The binder covers a mostly helical surface of acyl carrier protein from Synechococcaceae, where nonpolar side chains lie among acidic ones. All structures and binding outcomes described here come from computational prediction, and none has been measured.

Target sequence: MGESLPDKQELQDRLIEILHRISGADPSTIKPESLLMEDIGIDSLGFYEILIEADTSFGIRIKEEDLLKFRTVADIQSHLESLDIQPTHAETT

Starting binder, a 66-residue minibinder: QRRQRRRLIRRARRLLRFIRRRGHYSKRFIRQLFRAFLGLFQAAPGPDDAAELRQVEREFEEVEQQ

Co-folded model of the target and the binder:
């Protein structure tokens, strides 16, 4: 199921699942505006776990310097979209 | 309480396995990862498990020296 990067909705669902696995936070409470540390409970090691899970799940390498700037779930989602959602919609171009 | 430290060690070792397989992570990245682990480990309640901590430290050093 992780052979290719999914569309935005599937990406969001899988990101929520990753955050749930790392933090234990209830997936239904995870929203784009949720703060990674304060709301979801990601600790300093958890940020490295996010980086590893993104690589494993999406084949995407998040740079440590960018990761440490993320505050919300939306920050991660937008970053992932900027790396892969550019017009790789190749089947239509 | 004791489980918190064991869980931290488990988490760190999982990350090291991934890093070892990929082989692309810088020495700086590995040092920062160790610092993050150590900070949480030292803050966590539980008995001092010096032998197990030393083993984890050695694992980080081995990966860093690749």
């Amino acid at each position: 199921m992780g052979e290719s990067l999914p569309d935005k909705q599937e990406l969001q669902d899988r990101l929520i699942e990753i955050l749930h696995r790392i933090s234990g936070a209830d997936p239904s409470t995870i929203k784009p505006e949720s703060l990674l540390m304060e709301d979801i409970g990601i600790d300093s090691l958890g940020f490295y776990e996010i980086l590893i899970e993104a690589d494993t799940s999406f084949g995407i390498r998040i740079k440590e310097e960018d990761l440490l700037k993320f505050r919300t779930v939306a920050d991660i989602q937008s970053h992932l979209e900027s790396l892969d959602i550019q017009p790789t919609h190749a089947e239509t171009t | 309480q004791r489980r918190q430290r064991r869980r931290l060690i488990r988490r760190a070792r999982r990350l090291l396995r991934f890093i070892r397989r990929r082989g692309h992570y810088s020495k700086r990245f590995i040092r920062q990862l160790f610092r993050a682990f150590l900070g949480l480990f030292q803050a966590a309640p539980g008995p001092d498990d010096a032998a197990e901590l030393r083993q984890v430290e050695r694992e980080f050093e081995e990966v860093e020296q690749q």

The binder meets this surface with its first two helices and the loop between them. Each variant is made from, and compared with, the best design so far, called the reference. Substitutions are always in the binder.

The variant combining p.Arg11Leu and p.Arg22Pro has an estimated affinity far below that of the reference. No reliable bound arrangement emerges. In the reference, these helix 1 arginines form salt bridges, Arg11 with target Asp43 and Glu49, and Arg22 with target Asp55. Both charges are gone, and proline can also distort a helix, so neither substitution can be blamed alone.

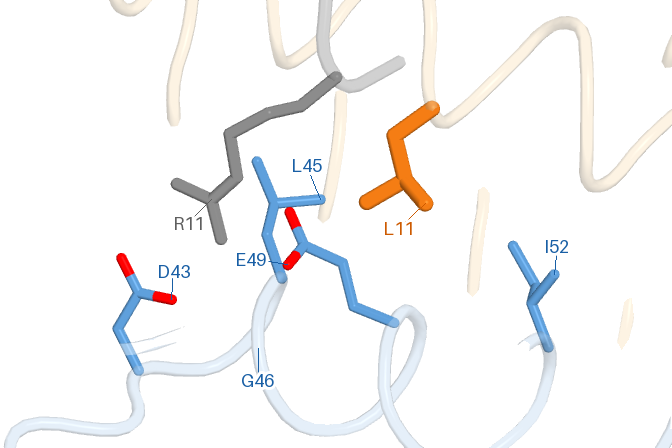
The p.Arg11Leu site near target Asp43, Leu45, Glu49 and Ile52, with the old side chain gray, the new one orange and target residues blue. Dashes in these pictures mark polar contacts in a single prediction; the description keeps to bonds found in a majority of the models.

Under p.Arg14Val, predicted affinity barely moves. Arg14, in helix 1, forms a salt bridge with target Glu53, whereas valine makes no lasting contact. The bridge appears dispensable, perhaps because exposed charges are already well solvated by water.

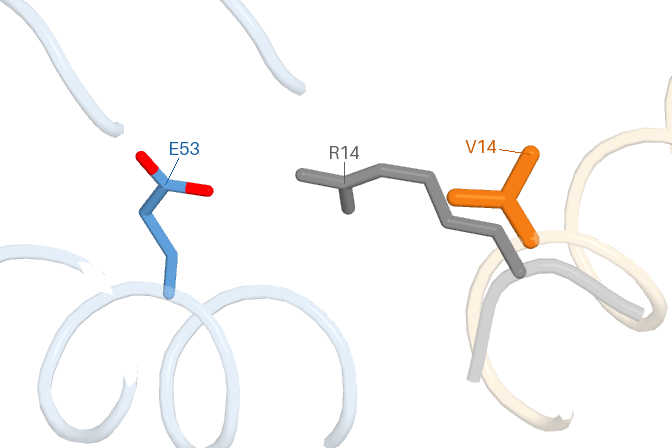
The p.Arg14Val site beside target Glu53.

The substitution p.Leu15Tyr is computed to hurt binding. Leu15, in helix 1, rests against target Leu45, Glu49 and Ile52. Tyrosine keeps the latter two and adds packing and a hydrogen bond with Glu53, but leaves Leu45. A compact aliphatic side chain probably fits this site better than a long ring with a polar tip.

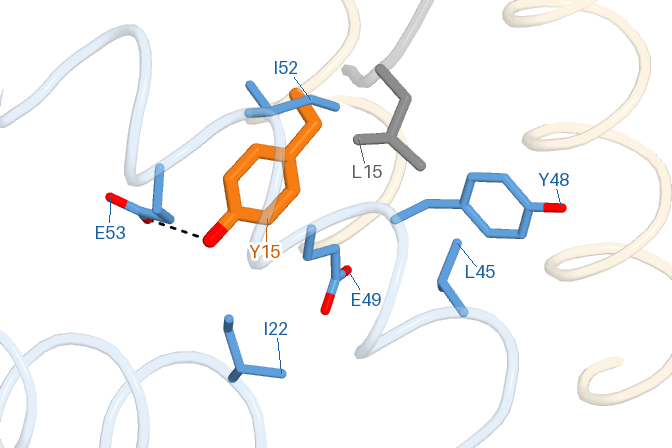
The p.Leu15Tyr site among target Leu45, Glu49, Ile52 and Glu53.

With p.Phe18Leu and p.Gln32Arg, the binder is predicted to hold the target more firmly. Leu18, in helix 1, contacts target Ile52 as phenylalanine does. In helix 2, Gln32 only grazes target Tyr48 and Glu64, while arginine forms a salt bridge with Glu64. Binder Phe29 also gains Ile52, although binder His24 loses its hydrogen bond to target Arg61. The added charge pair is a plausible cause, but neither substitution is tested alone. This variant becomes the reference.

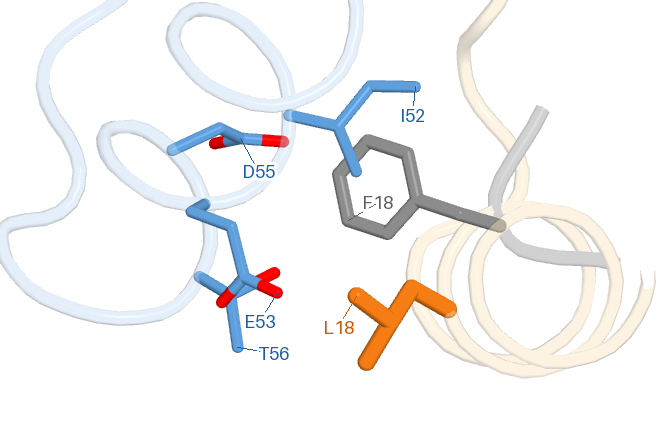
The p.Phe18Leu site near target Ile52, Glu53, Asp55 and Thr56.

The p.Ala36Val variant's affinity is estimated to exceed that of the reference. Ala36, in helix 2, touches only target Tyr48 at this stage; valine reaches Ser44 and Leu45 as well. Its extra methyl groups probably fill space that alanine leaves open. Binder Phe29 and Arg32 also settle against target Glu64, and Val36 is carried forward.

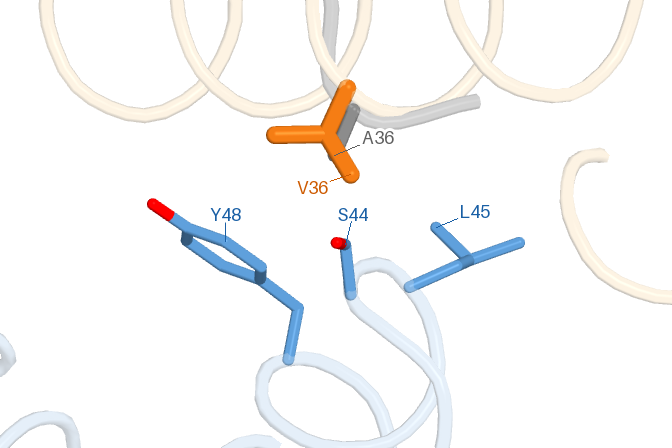
The p.Ala36Val site against target Ser44, Leu45 and Tyr48.

Under p.Leu40Asn, modelled affinity stays about level. Farther along helix 2, leucine's contact with target Leu45 gives way to a hydrogen bond between asparagine and target Ser44. The polar interaction may offset the lost nonpolar one. The reference keeps leucine.

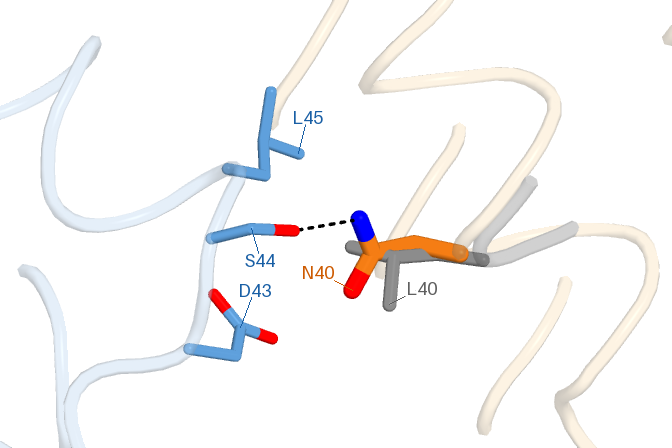
The p.Leu40Asn site near target Asp43, Ser44 and Leu45.

The substitution p.Leu33Val is predicted neither to help nor to hurt binding. Both side chains lie against target Tyr48 from helix 2, so the shorter one seems sufficient. Added contacts from binder Arg14 and Leu18 bring no clear benefit, and Leu33 stays.

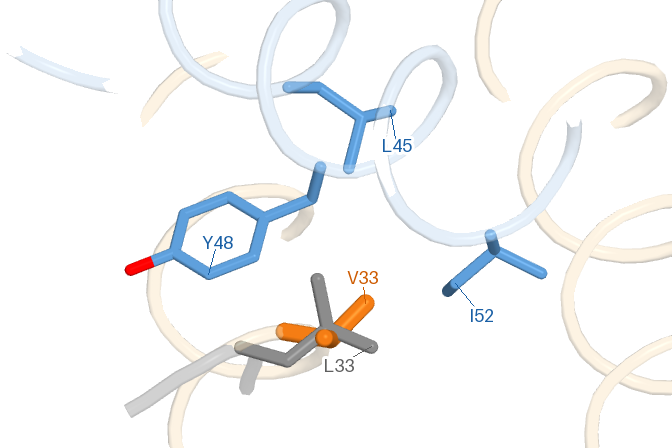
The p.Leu33Val site near target Leu45, Tyr48 and Ile52.

With p.Arg22Glu, the binder is expected to hold the target about as firmly. Glutamate still lies against target Asp55, but replaces a salt bridge with neighboring negative charges. That even a reversal is tolerated suggests this charge pair contributes little. Arg22 is retained.

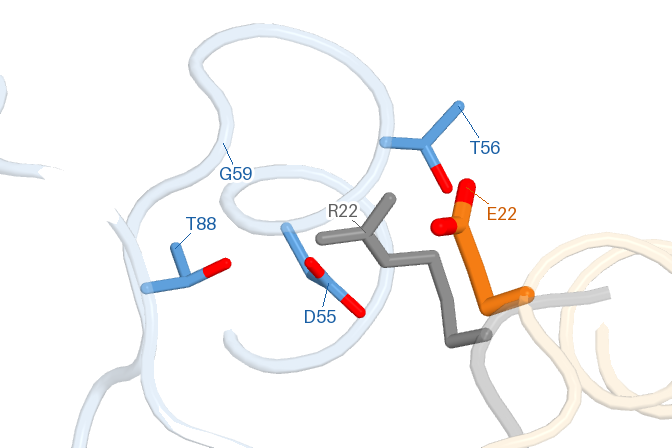
The p.Arg22Glu site near target Asp55, Thr56 and Gly59.

The p.Arg11His variant has a higher estimated affinity than the reference. Arginine bridges to target Asp43 and Glu49 and lies against Leu45. Histidine instead nestles against target Ile22 and Glu49, forming a hydrogen bond with the latter. Meanwhile Arg3, near the binder's amino terminus, takes over the salt bridges to Asp43 and Glu49. The shorter side chain may make room for Arg3 while keeping a polar contact of its own. His11 enters the reference.

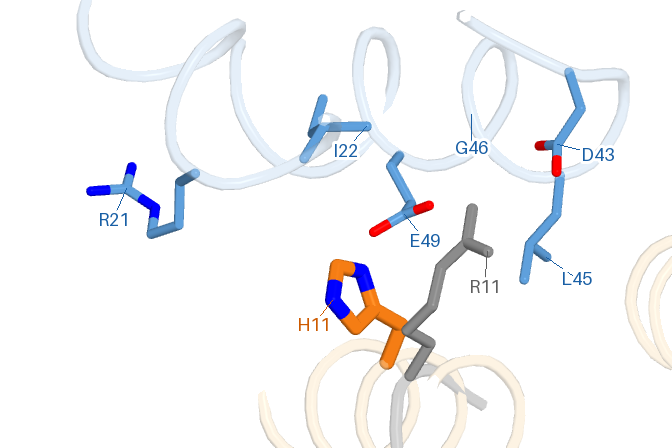
The p.Arg11His site among target Ile22, Asp43, Leu45 and Glu49.

Under p.Tyr25Thr, predicted affinity falls sharply. From the loop between the helices, Tyr25 covers target Leu51 and Ile52 and forms a hydrogen bond with Asp55. Threonine also has a hydroxyl, but is apparently too short to make any stable contact. The Arg3 salt bridges and the His11 hydrogen bond disappear too, suggesting that Tyr25 helps position the whole binder.

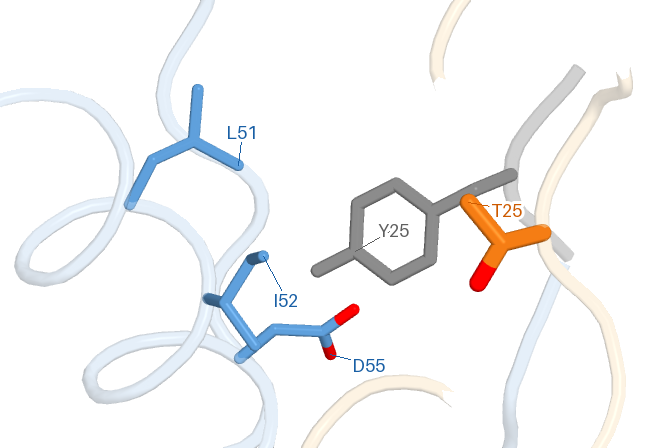
The p.Tyr25Thr site near target Leu51, Ile52 and Asp55.

The substitution p.Leu40Glu has little effect on computed binding. Leucine touches target Asp43 and Leu45. Glutamate gives up Leu45 and brings its charge near that of Asp43, but forms hydrogen bonds with the side chain and backbone of target Ser44, while binder Phe37 picks up Leu45. As with asparagine, gains and losses seem to balance, and Leu40 remains.

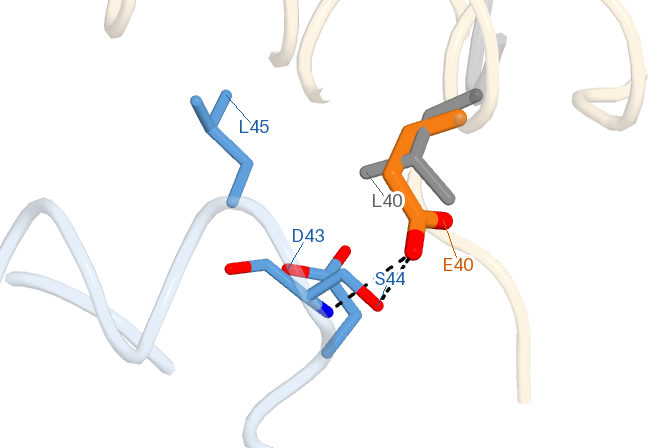
The p.Leu40Glu site beside target Asp43, Ser44 and Leu45.

With p.Arg22Lys, the binder's predicted hold is essentially unchanged. Lysine preserves both the packing and the salt bridge with target Asp55. This agrees with the tolerance already seen for glutamate, and the reference keeps arginine.

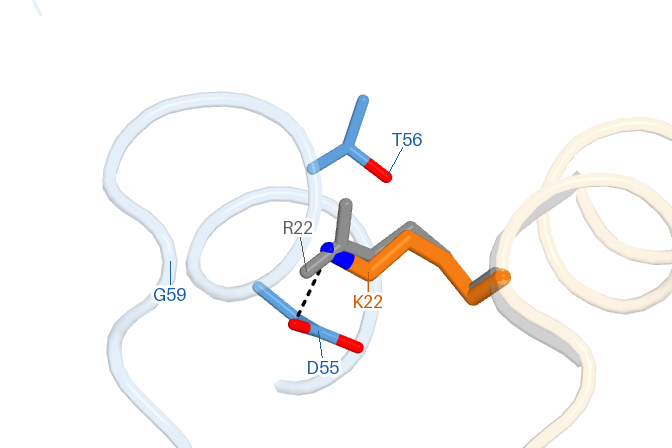
The p.Arg22Lys site near target Asp55, Thr56 and Gly59.

For the variant carrying p.Arg14Lys and p.Phe29Glu, estimated affinity is far lower than that of the reference. No dependable complex is obtained. Lysine conserves the charge with which Arg14 pairs with target Glu53. Glutamate, however, replaces a helix 2 ring that lies against target Tyr48, Leu51, Ile52 and Glu64. A negative charge in that largely nonpolar site is the likelier cause, especially as position 14 tolerates valine, but the effects are not separated.

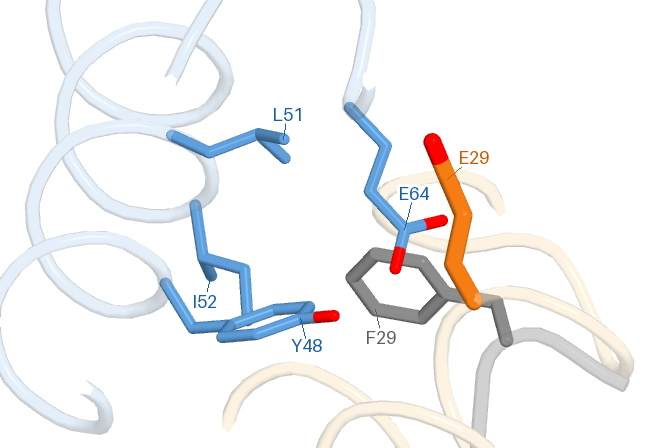
The p.Phe29Glu site near target Tyr48, Leu51, Ile52 and Glu64, with the variant superimposed on the earlier design's pose.

Under p.Arg3Val together with p.Arg14Glu, modelled affinity drops steeply. Neither new residue keeps a stable contact, so the salt bridges from Arg3 to target Asp43 and Glu49, and from Arg14 to target Glu53, are lost. The earlier valine result at position 14 points toward Arg3, yet Glu14 could also be repelled by this acidic surface. Either or both may be responsible.

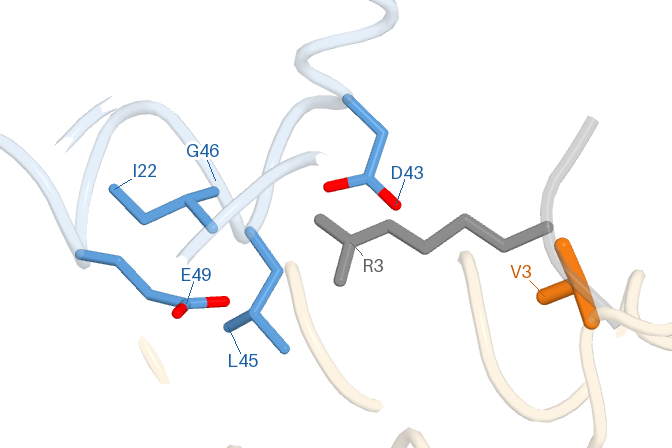
The p.Arg3Val site near target Ile22, Asp43, Leu45 and Glu49.

The substitution p.His11Leu is predicted to hurt binding severely. Leucine touches target Leu45 and Glu49, but loses histidine's contact with Ile22 and cannot form its hydrogen bond. The Arg3 salt bridges vanish as well, as does the contact between binder Phe29 and target Glu64. Position 11 therefore seems to need a polar partner for Glu49, which arginine and histidine both supply.

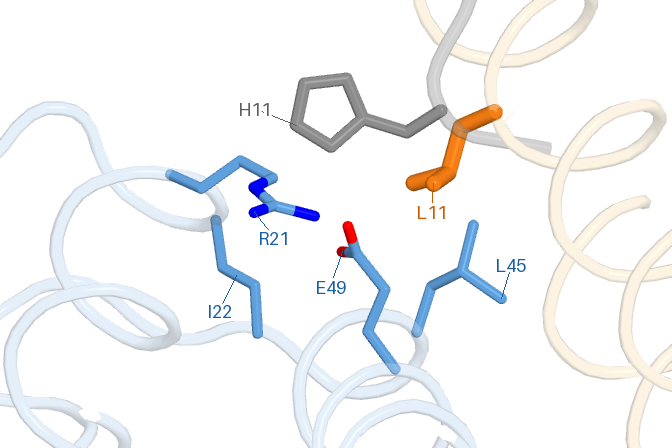
The p.His11Leu site among target Arg21, Ile22, Leu45 and Glu49.

With p.Leu18Ile and p.Phe29Tyr, the binder is expected to hold the target much less firmly. Ile18 keeps target Ile52 and adds Thr56. Tyr29 keeps target Tyr48, Leu51 and Glu64 but loses Ile52. Binder Tyr25 also slips off Leu51, and binder Arg22 no longer packs against Asp55. The added hydroxyl or the beta-branched isoleucine may disturb a close fit, though these modest contact changes do not fully explain so large a loss.

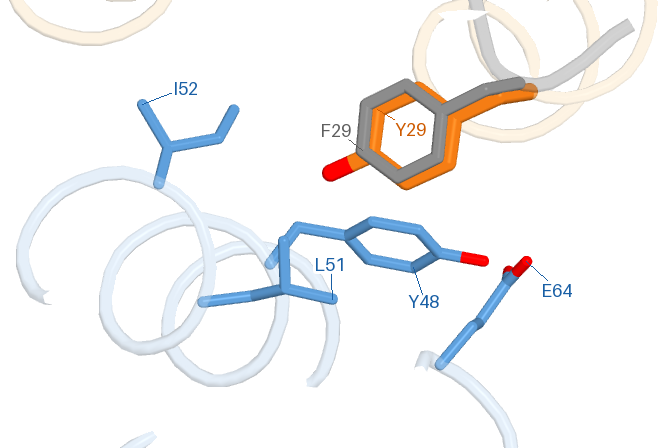
The p.Phe29Tyr site among target Tyr48, Leu51, Ile52 and Glu64.

The best design overall carries p.Arg11His, p.Phe18Leu, p.Gln32Arg and p.Ala36Val. Its interface is modelled with confidence, and its predicted binding is far better than that of the starting binder.

Final binder: QRRQRRRLIRHARRLLRLIRRRGHYSKRFIRRLFRVFLGLFQAAPGPDDAAELRQVEREFEEVEQQ

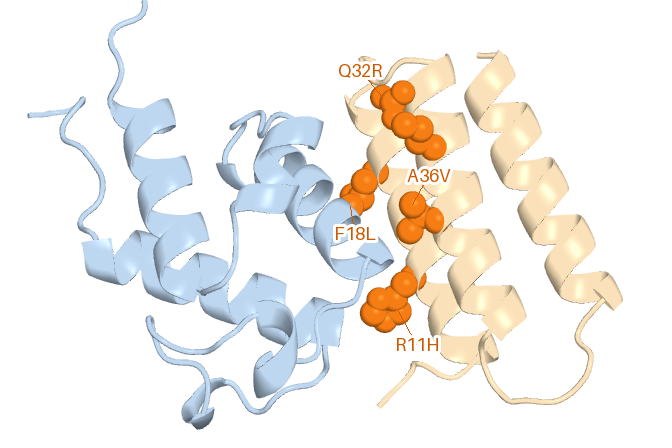
The final complex, with the target pale blue, the binder pale orange and side chains that differ from the start as orange spheres.

On this target, the predictions favor close nonpolar coverage of Leu45, Tyr48, Leu51 and Ile52. In the binder, that means leucine over tyrosine at 15, valine over alanine at 36, and tyrosine at 25, whose ring covers the patch while its hydroxyl reaches target Asp55. Phenylalanine at 29 and leucine at 18 also belong to this core, although both are varied only alongside other substitutions.

Around the patch, the predictions favor selected partners for the target's acidic residues: histidine at binder position 11 for Glu49, and probably arginine at 3 for Asp43 and Glu49 and at 32 for Glu64. Other binder positions are more forgiving, with 14 accepting valine, 22 either charge, 33 valine, and 40 asparagine or glutamate. The changes to avoid are shortening Tyr25, placing a bulky ring at 15 and making position 11 nonpolar. On less direct evidence, so are a charge or hydroxyl at 29, proline at 22, and removing positive charge from 3 and 14 together.